Nanobody variants against a Bacillaceae gene transfer agent family protein

An aspartate stood out on a helix of the target, a gene transfer agent family protein from Bacillaceae, placing a negative charge beside a patch of methionine, leucine and phenylalanine side chains. The binder facing it was a nanobody of 118 residues. All structures and outcomes here were computed predictions, and none was tested by experiment.

Target sequence: MAKTVLIDADKARNLKFSSNQMIELEDQLGRSVMALDEGMRFADLRTMIHVGLRWEDKDLTLEQTGDIMDAVIEKHGFEELSKKVGEAVRFAFGGKAQPPSKN

Starting nanobody: QVQLQESGGGLVQAGGSLRLSCTTSGFSGINRLISWFRQAPGEEREFVGRIETGPGNTRYADSVKGRFTISRDNAKNTFYLQMNSLKTEDTAVYYCAAYSLILDRTYWGQGTQVTVSS

Folding the sequences together gives this model.
Amino acid sequence: MAKTVLIDADKARNLKFSSNQMIELEDQLGRSVMALDEGMRFADLRTMIHVGLRWEDKDLTLEQTGDIMDAVIEKHGFEELSKKVGEAVRFAFGGKAQPPSKN
Amino acid sequence: QVQLQESGGGLVQAGGSLRLSCTTSGFSGINRLISWFRQAPGEEREFVGRIETGPGNTRYADSVKGRFTISRDNAKNTFYLQMNSLKTEDTAVYYCAAYSLILDRTYWGQGTQVTVSS
Repeated sequence: MAKTVLIDADKARNLKFSSNQMIELEDQLGRSVMALDEGMRFADLRTMIHVGLRWEDKDLTLEQTGDIMDAVIEKHGFEELSKKVGEAVRFAFGGKAQPPSKN
Repeated sequence: QVQLQESGGGLVQAGGSLRLSCTTSGFSGINRLISWFRQAPGEEREFVGRIETGPGNTRYADSVKGRFTISRDNAKNTFYLQMNSLKTEDTAVYYCAAYSLILDRTYWGQGTQVTVSS
């Protein structure tokens, strides 16, 4: 069972990337998730969050996802949002739930 | 492929200043931390400071706060570490590193030597 990561947005929401969600993500990105290592745009981050939240909110739109991003960034900052997404992606690869070092 | 190259190290007297550069290639965008670390012989690598590539927020180790400043020049794909009021304890090899917040990957430069004489 894929693990979830809690994000504190407009309300508590749970990010999850199962194998099927990772496949959907790569289809929507048009490239491997590993290719994001060479460059990530805001649109890529929004797509990741959208795919990761739709298991819990089937009707979520990309525009609503942008508003969710704004809420998290305003409350917690961009770094915190990125850390949460990264944690959820690491679960898809069998990684452990630990925050990145502050360094 | 992601690459980082430090430059600007050298010998400087205590109380002096030095600016290090970290020239980056093979990545762009919003989702990295660019960090400076240092390592003296026989010591563990020590965090110095970092900058977020998206919003530009910075954070510094207590030992350098107020003396060191990280900045960037996006047109040159370069990050800077401005080191002021240098002390002999700042003597170390300085490394820059790029960390992907999404992919949990770290890329390291090869380091540049800073030597602070009394």

Numbering runs sequentially along each chain, not by an antibody scheme. The aspartate, Asp37, met the nanobody's CDR1 and CDR3 loops. CDR1 also lay along target Met40, while CDR2 reached target Phe78 and Glu79. Each mutation was made in the parent, meaning the best nanobody up to that point.

R105G removed a CDR3 arginine that formed a salt bridge with target Asp37. Computed binding went down, and the parent stayed. The variant could not be placed reliably, but losing the charge pair and loosening the loop with glycine may both have contributed.

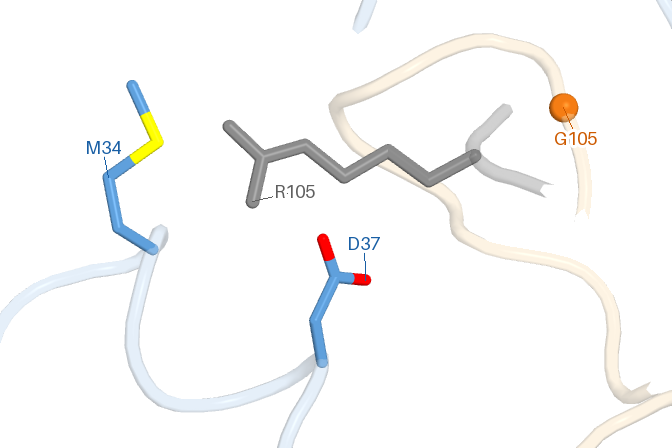
R105G near target Met34 and Asp37, with the old side chain in gray, the new one in orange and target residues in blue. In every panel, a dashed line is a polar contact in that particular model; a bond that most other predictions lack is treated as absent in the text.

P55L replaced a CDR2 proline resting against target Phe78. The predicted effect was positive, and this variant became the parent. Leu55 touched the same ring, and its longer, more adaptable side chain probably fitted it better. Elsewhere, binder Leu101 gained a backbone hydrogen bond to target Arg90, and binder Glu52 no longer sat near the like charge of target Glu79.

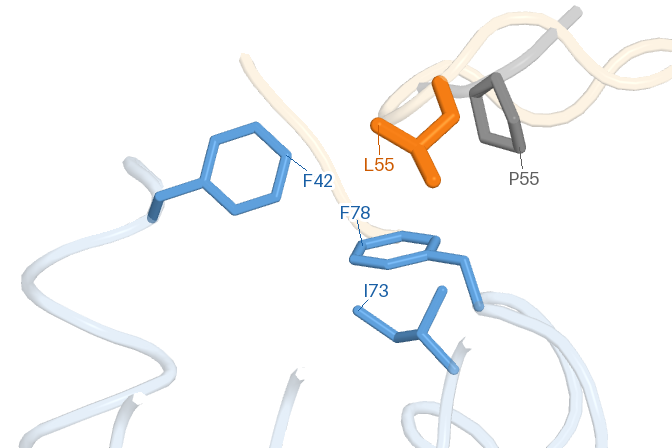
P55L with target Phe42, Ile73 and Phe78.

In CDR1, R32Y exchanged an arginine that held target Asp37 through a salt bridge and a hydrogen bond to its backbone. Computed binding hardly moved, so the parent was retained. Tyr32 lay against the aspartate and hydrogen-bonded to its backbone and side chain, while binder Ser100 gained a bond to it too. Neutral donors could apparently stand in for the charge here.

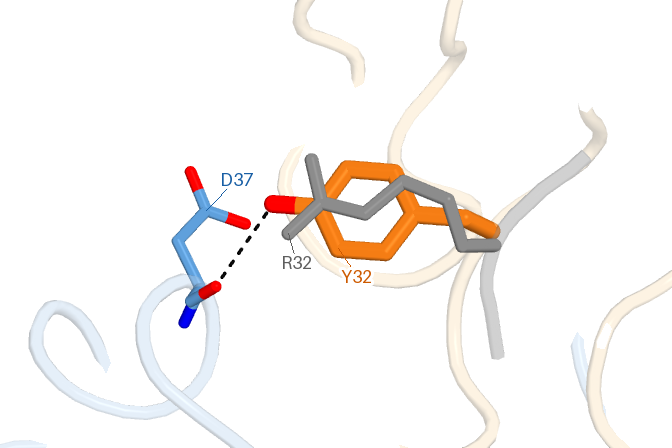
R32Y beside target Asp37.

G29Y put a large ring on a CDR1 glycine that only grazed target Met40. The predicted effect was strongly negative, and the mutation was dropped. No dependable bound arrangement emerged. The loop may have lacked room for tyrosine, or needed a backbone shape that glycine adopts easily.

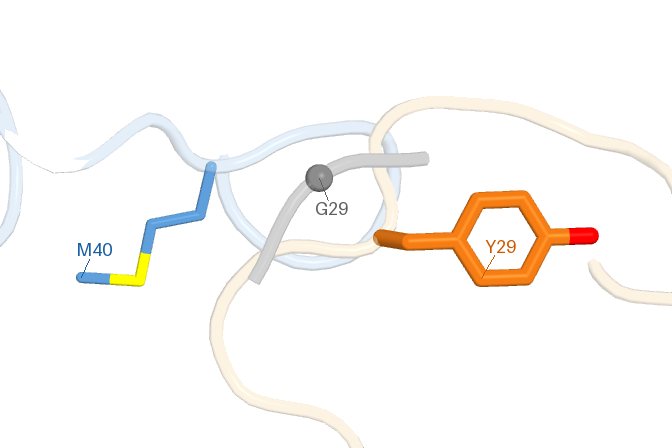
G29Y laid onto the parent's pose, next to target Met40.

S28H changed a CDR1 serine whose backbone hydrogen-bonded to that of target Glu38. The predicted effect was neutral, leaving the parent in place. His28 kept that link and added a backbone bond to target Met40. Such bonds need no particular side chain, which may be why histidine was tolerated.

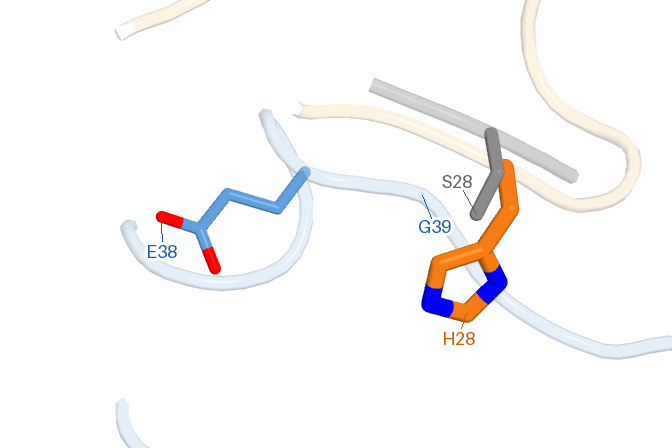
S28H alongside target Glu38 and Gly39.

N31I replaced a CDR1 asparagine that touched target Met40 and Phe78 and hydrogen-bonded to target Ser82. Computed binding fell sharply, and the variant was set aside. Its position on the target was uncertain. Isoleucine has no polar group and branches close to the backbone, and either feature could have disturbed the fit.

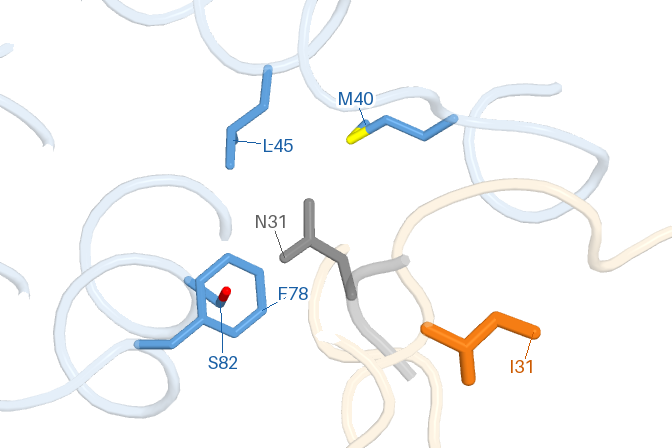
N31I among target Met40, Leu45, Phe78 and Ser82.

I30Y altered the neighboring isoleucine, which paired backbones with target Met40 and nestled among that residue, Arg41, Phe42, Leu45 and Phe78. There was a large drop in computed binding, and the parent stood. The prediction did not settle on a pose, plausibly because a hollow that suited isoleucine could not take a longer ring with a polar tip.

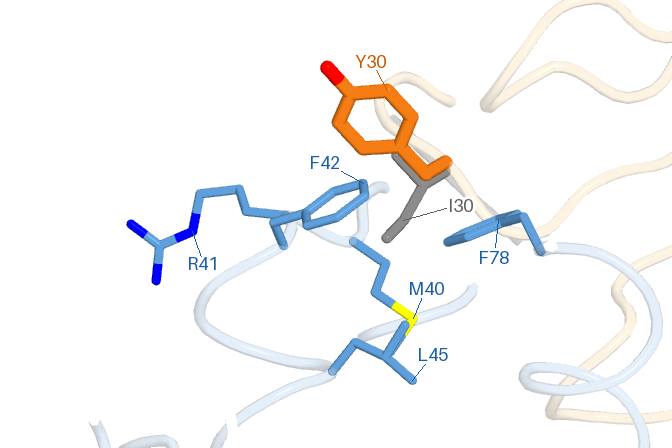
I30Y with target Met40, Arg41, Phe42, Leu45 and Phe78.

S28I returned to the serine that shared a backbone hydrogen bond with target Glu38. Computed binding went up, and the mutation joined P55L in the parent. Ile28 lost that bond and merely brushed target Gly39, but binder Phe27 shifted from target Glu38 onto Gly39 and Arg41. The benefit may therefore have been indirect, with the branched residue reseating its aromatic neighbor.

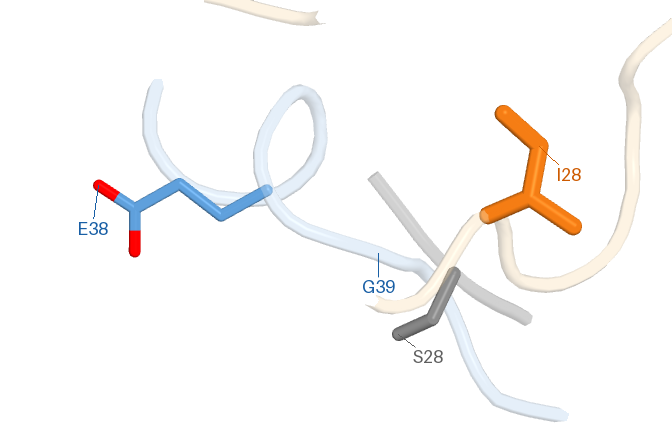
S28I near target Glu38 and Gly39.

E52D shortened a CDR2 glutamate that had only marginal contact with target Phe78. Computed binding stayed about level, and the change was not kept. Asp52 was just as peripheral and carried the same charge, which probably explains the result. The hydrogen bond from binder Asn31 to target Ser82 disappeared at no evident cost, suggesting that N31I had upset more than that bond.

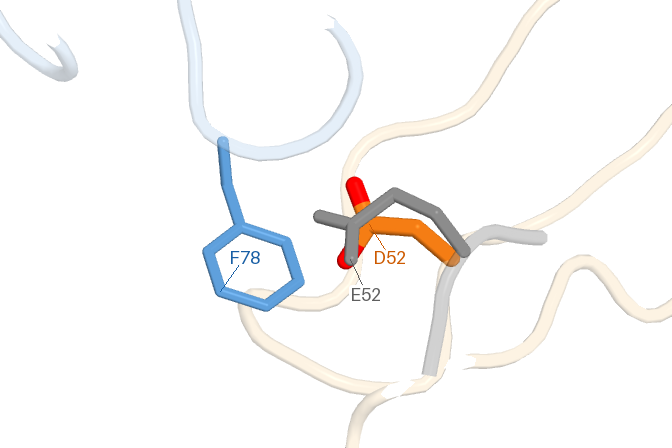
E52D next to target Phe78.

In CDR3, L101W enlarged a leucine that lay against target Ser82 and Lys83 and made a backbone hydrogen bond to target Arg90. The predicted effect was negative and large, so leucine remained. No trustworthy complex was obtained. Tryptophan was probably too bulky for a position so close to the target helix.

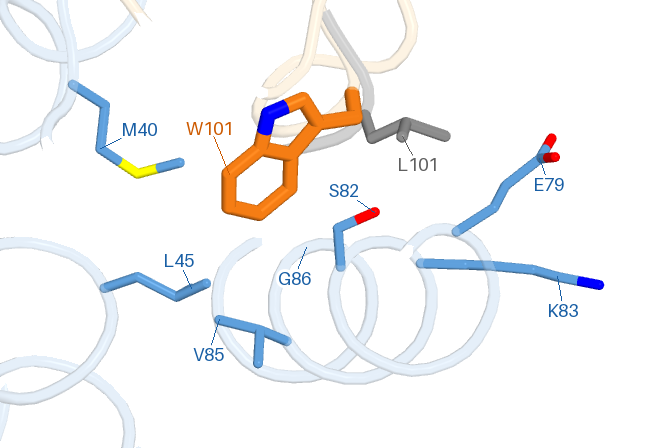
L101W with target residues including Glu79, Ser82, Lys83 and Gly86.

S100N lengthened a CDR3 serine that scarcely reached target Asp37. Computed binding rose, and the mutation was carried forward with P55L and S28I. Asn100 hydrogen-bonded to the aspartate while the other contacts held. The amide likely supplied the reach that serine lacked in this parent.

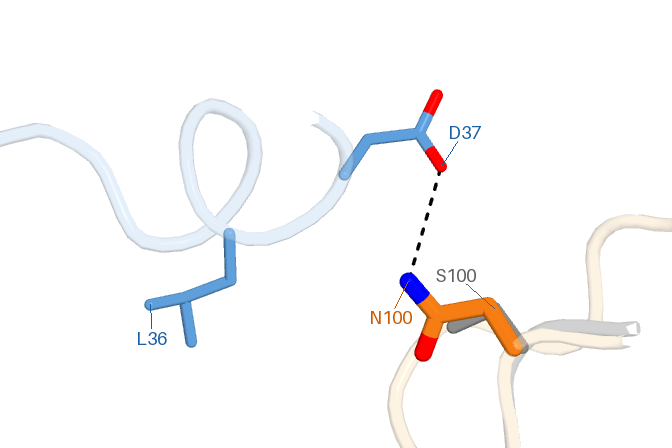
S100N beside target Leu36 and Asp37.

L33K placed a positive charge where a CDR1 leucine leaned on target Glu79. Computed binding went down steeply, and the variant was discarded. Lys33 did form a salt bridge with Glu79, while binder Arg59 lost its hydrogen bond to the backbone of target Lys102. These contacts do not explain so large a loss, though stripping water from a partly buried lysine may have cost more than the bridge returned.

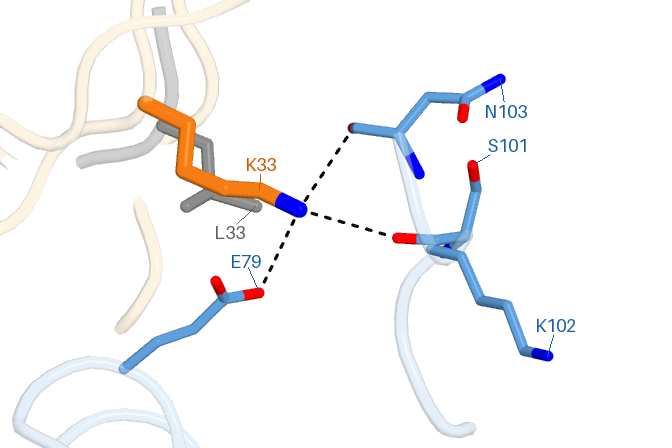
L33K with target Glu79, Ser101, Lys102 and Asn103.

I102H swapped a CDR3 isoleucine in contact with target Val85 for a polar ring. The predicted effect was negative, and the parent was unchanged. His102 touched target Met40, Val85 and Gly86 and hydrogen-bonded to target Ser82, but binder Asn31 lost its bond to that serine and binder Leu101 lost its packing there. Histidine seemingly displaced its neighbors and suited the largely nonpolar surroundings less well.

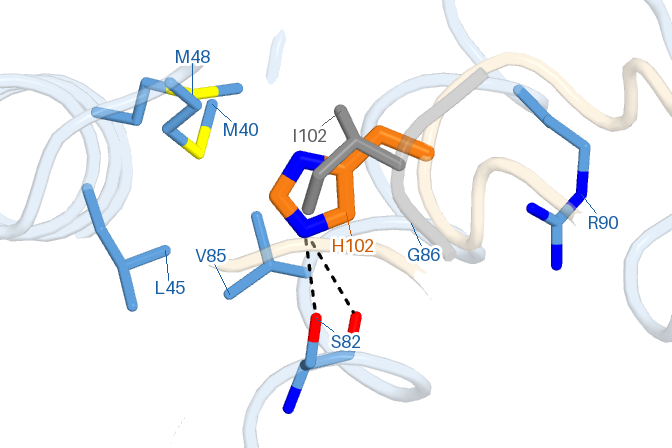
I102H amid target residues including Met40, Ser82, Val85 and Gly86.

R59S trimmed the CDR2 arginine that hydrogen-bonded to the backbone of target Lys102. It made little difference to computed binding and was not adopted. Ser59 had no lasting contact, while Phe37 in the binder's framework met target Asn103. A bond to the target's probably mobile tail may have been worth little.

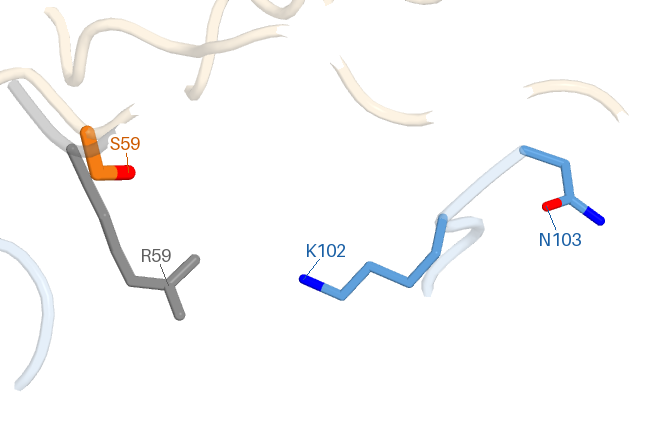
R59S near target Lys102 and Asn103.

D104E extended a CDR3 aspartate that rested against target Arg90. The predicted effect was negligible, and the parent kept its aspartate. Glu104 gained a salt bridge with Arg90, but binder Leu101 lost its backbone hydrogen bond to the same arginine. The gain and loss may have canceled.

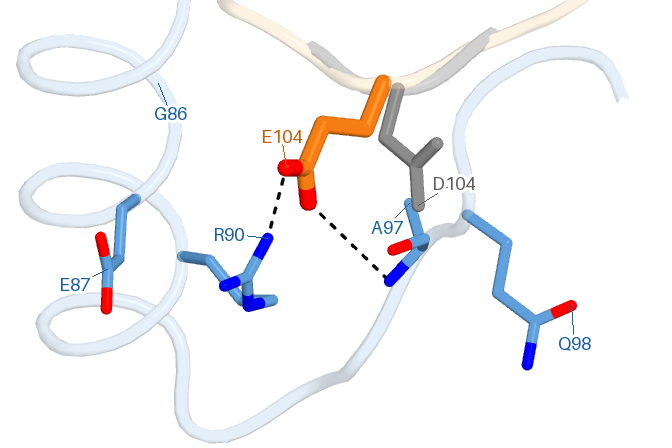
D104E with target Gly86, Glu87, Arg90, Ala97 and Gln98.

R59K substituted another positive residue for the arginine bonded to the backbone of target Lys102. Computed binding was essentially unchanged, as was the parent. Like serine, Lys59 found no stable partner, supporting the inference that neither the charge nor the bond mattered much here.

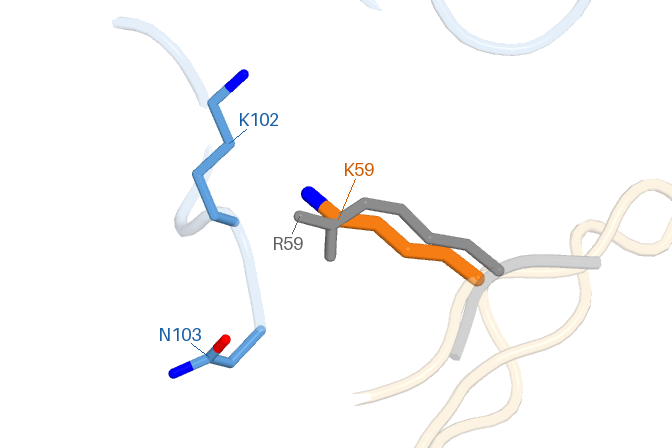
R59K beside target Lys102 and Asn103.

N100K replaced the CDR3 asparagine that hydrogen-bonded to target Asp37. The predicted effect was heavily negative, so asparagine stayed. Lys100 lay along Asp37 but formed its salt bridge with target Glu38. Binder Arg32 lost its bridge to Asp37, and binder Asn31 turned from target Ser82 toward the aspartate. Where serine had fallen short and asparagine had fitted, lysine apparently overshot and rearranged the network.

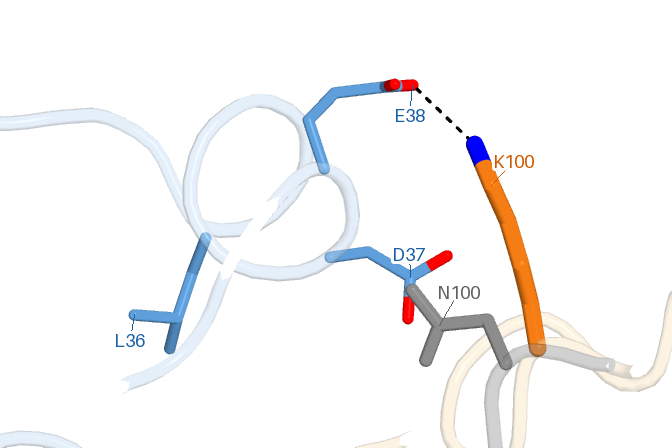
N100K with target Leu36, Asp37 and Glu38.

I102E introduced an acid in place of the isoleucine touching target Val85. Computed binding dropped far below that of the parent, which was retained. The variant had no well-defined pose. A charge among nonpolar side chains would be expected to cost more than histidine's polarity, matching the order of the two results.

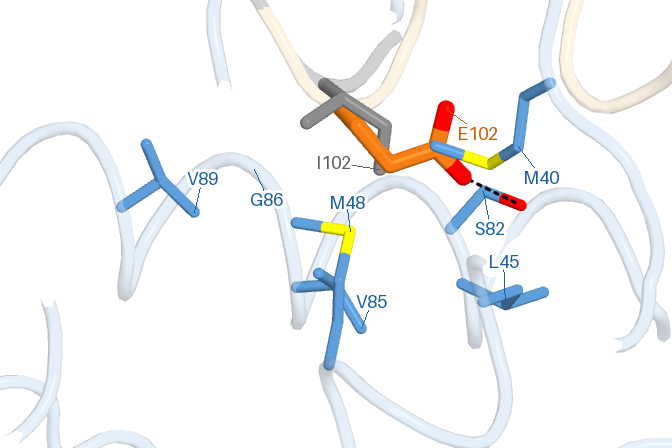
I102E among target residues including Met40, Met48, Val85 and Val89.

L103R changed a CDR3 leucine that covered target Met34, Leu36 and Asp37. A large negative predicted effect followed, and the mutation was left out. Arg103 made a salt bridge with Asp37 but no longer touched Leu36, and the aspartate lost its bridge to binder Arg32 and its hydrogen bond to binder Tyr107. The new arginine probably competed for a partner that was already well served.

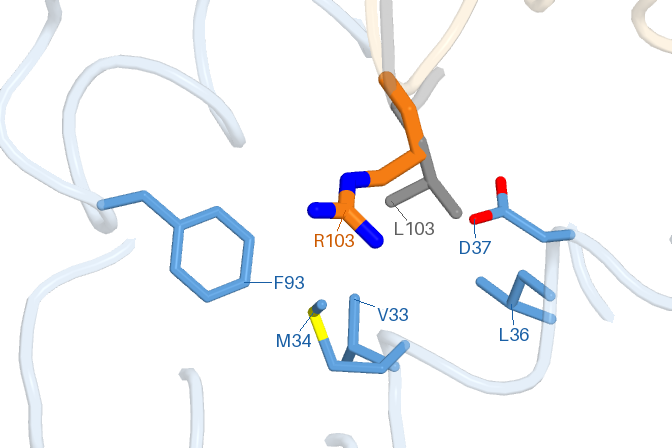
L103R with target Val33, Met34, Leu36, Asp37 and Phe93.

The best design overall was S28I+P55L+S100N. Its computed binding was far better than that of the starting nanobody, and its interface was predicted with confidence.

Final nanobody: QVQLQESGGGLVQAGGSLRLSCTTSGFIGINRLISWFRQAPGEEREFVGRIETGLGNTRYADSVKGRFTISRDNAKNTFYLQMNSLKTEDTAVYYCAAYNLILDRTYWGQGTQVTVSS

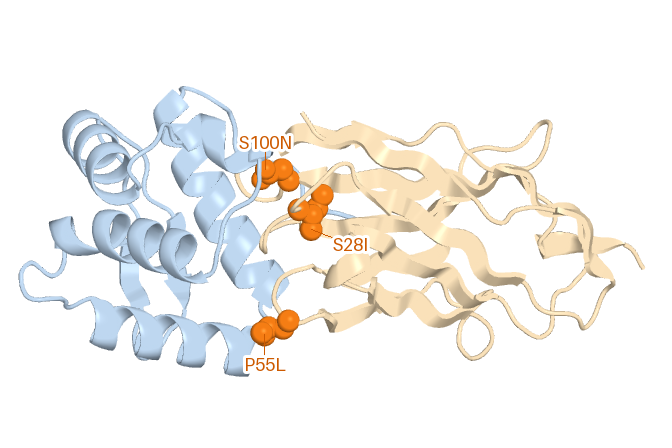
The whole final complex, with the target in pale blue, the binder in pale orange and the side chains that differ from the start as orange spheres.

The predictions favored a binder that surrounded target Asp37 with well-placed partners: Arg105 for a salt bridge, Asn100 and Tyr107 for hydrogen bonds, and arginine or tyrosine at position 32. Beside that polar cluster they favored aliphatic side chains of moderate size, with binder Ile30 in the target's Met40 and Phe78 patch, Leu55 on target Phe78, Leu101 and Ile102 along the target helix from Ser82 to Val85, and Leu103 over target Met34 and Leu36. CDR1 fared best with isoleucine at 28, glycine at 29 and asparagine at 31, whereas binder positions 52, 59 and 104 tolerated the substitutions tried.

The predictions disfavored large aromatic rings at binder positions 29, 30 and 101, polar or charged replacements at 102, and new positive charges at 33, 100 and 103. Each of those positive charges formed a salt bridge and still lowered computed binding greatly, so an added contact had to be weighed against the packing and hydrogen bonds it displaced.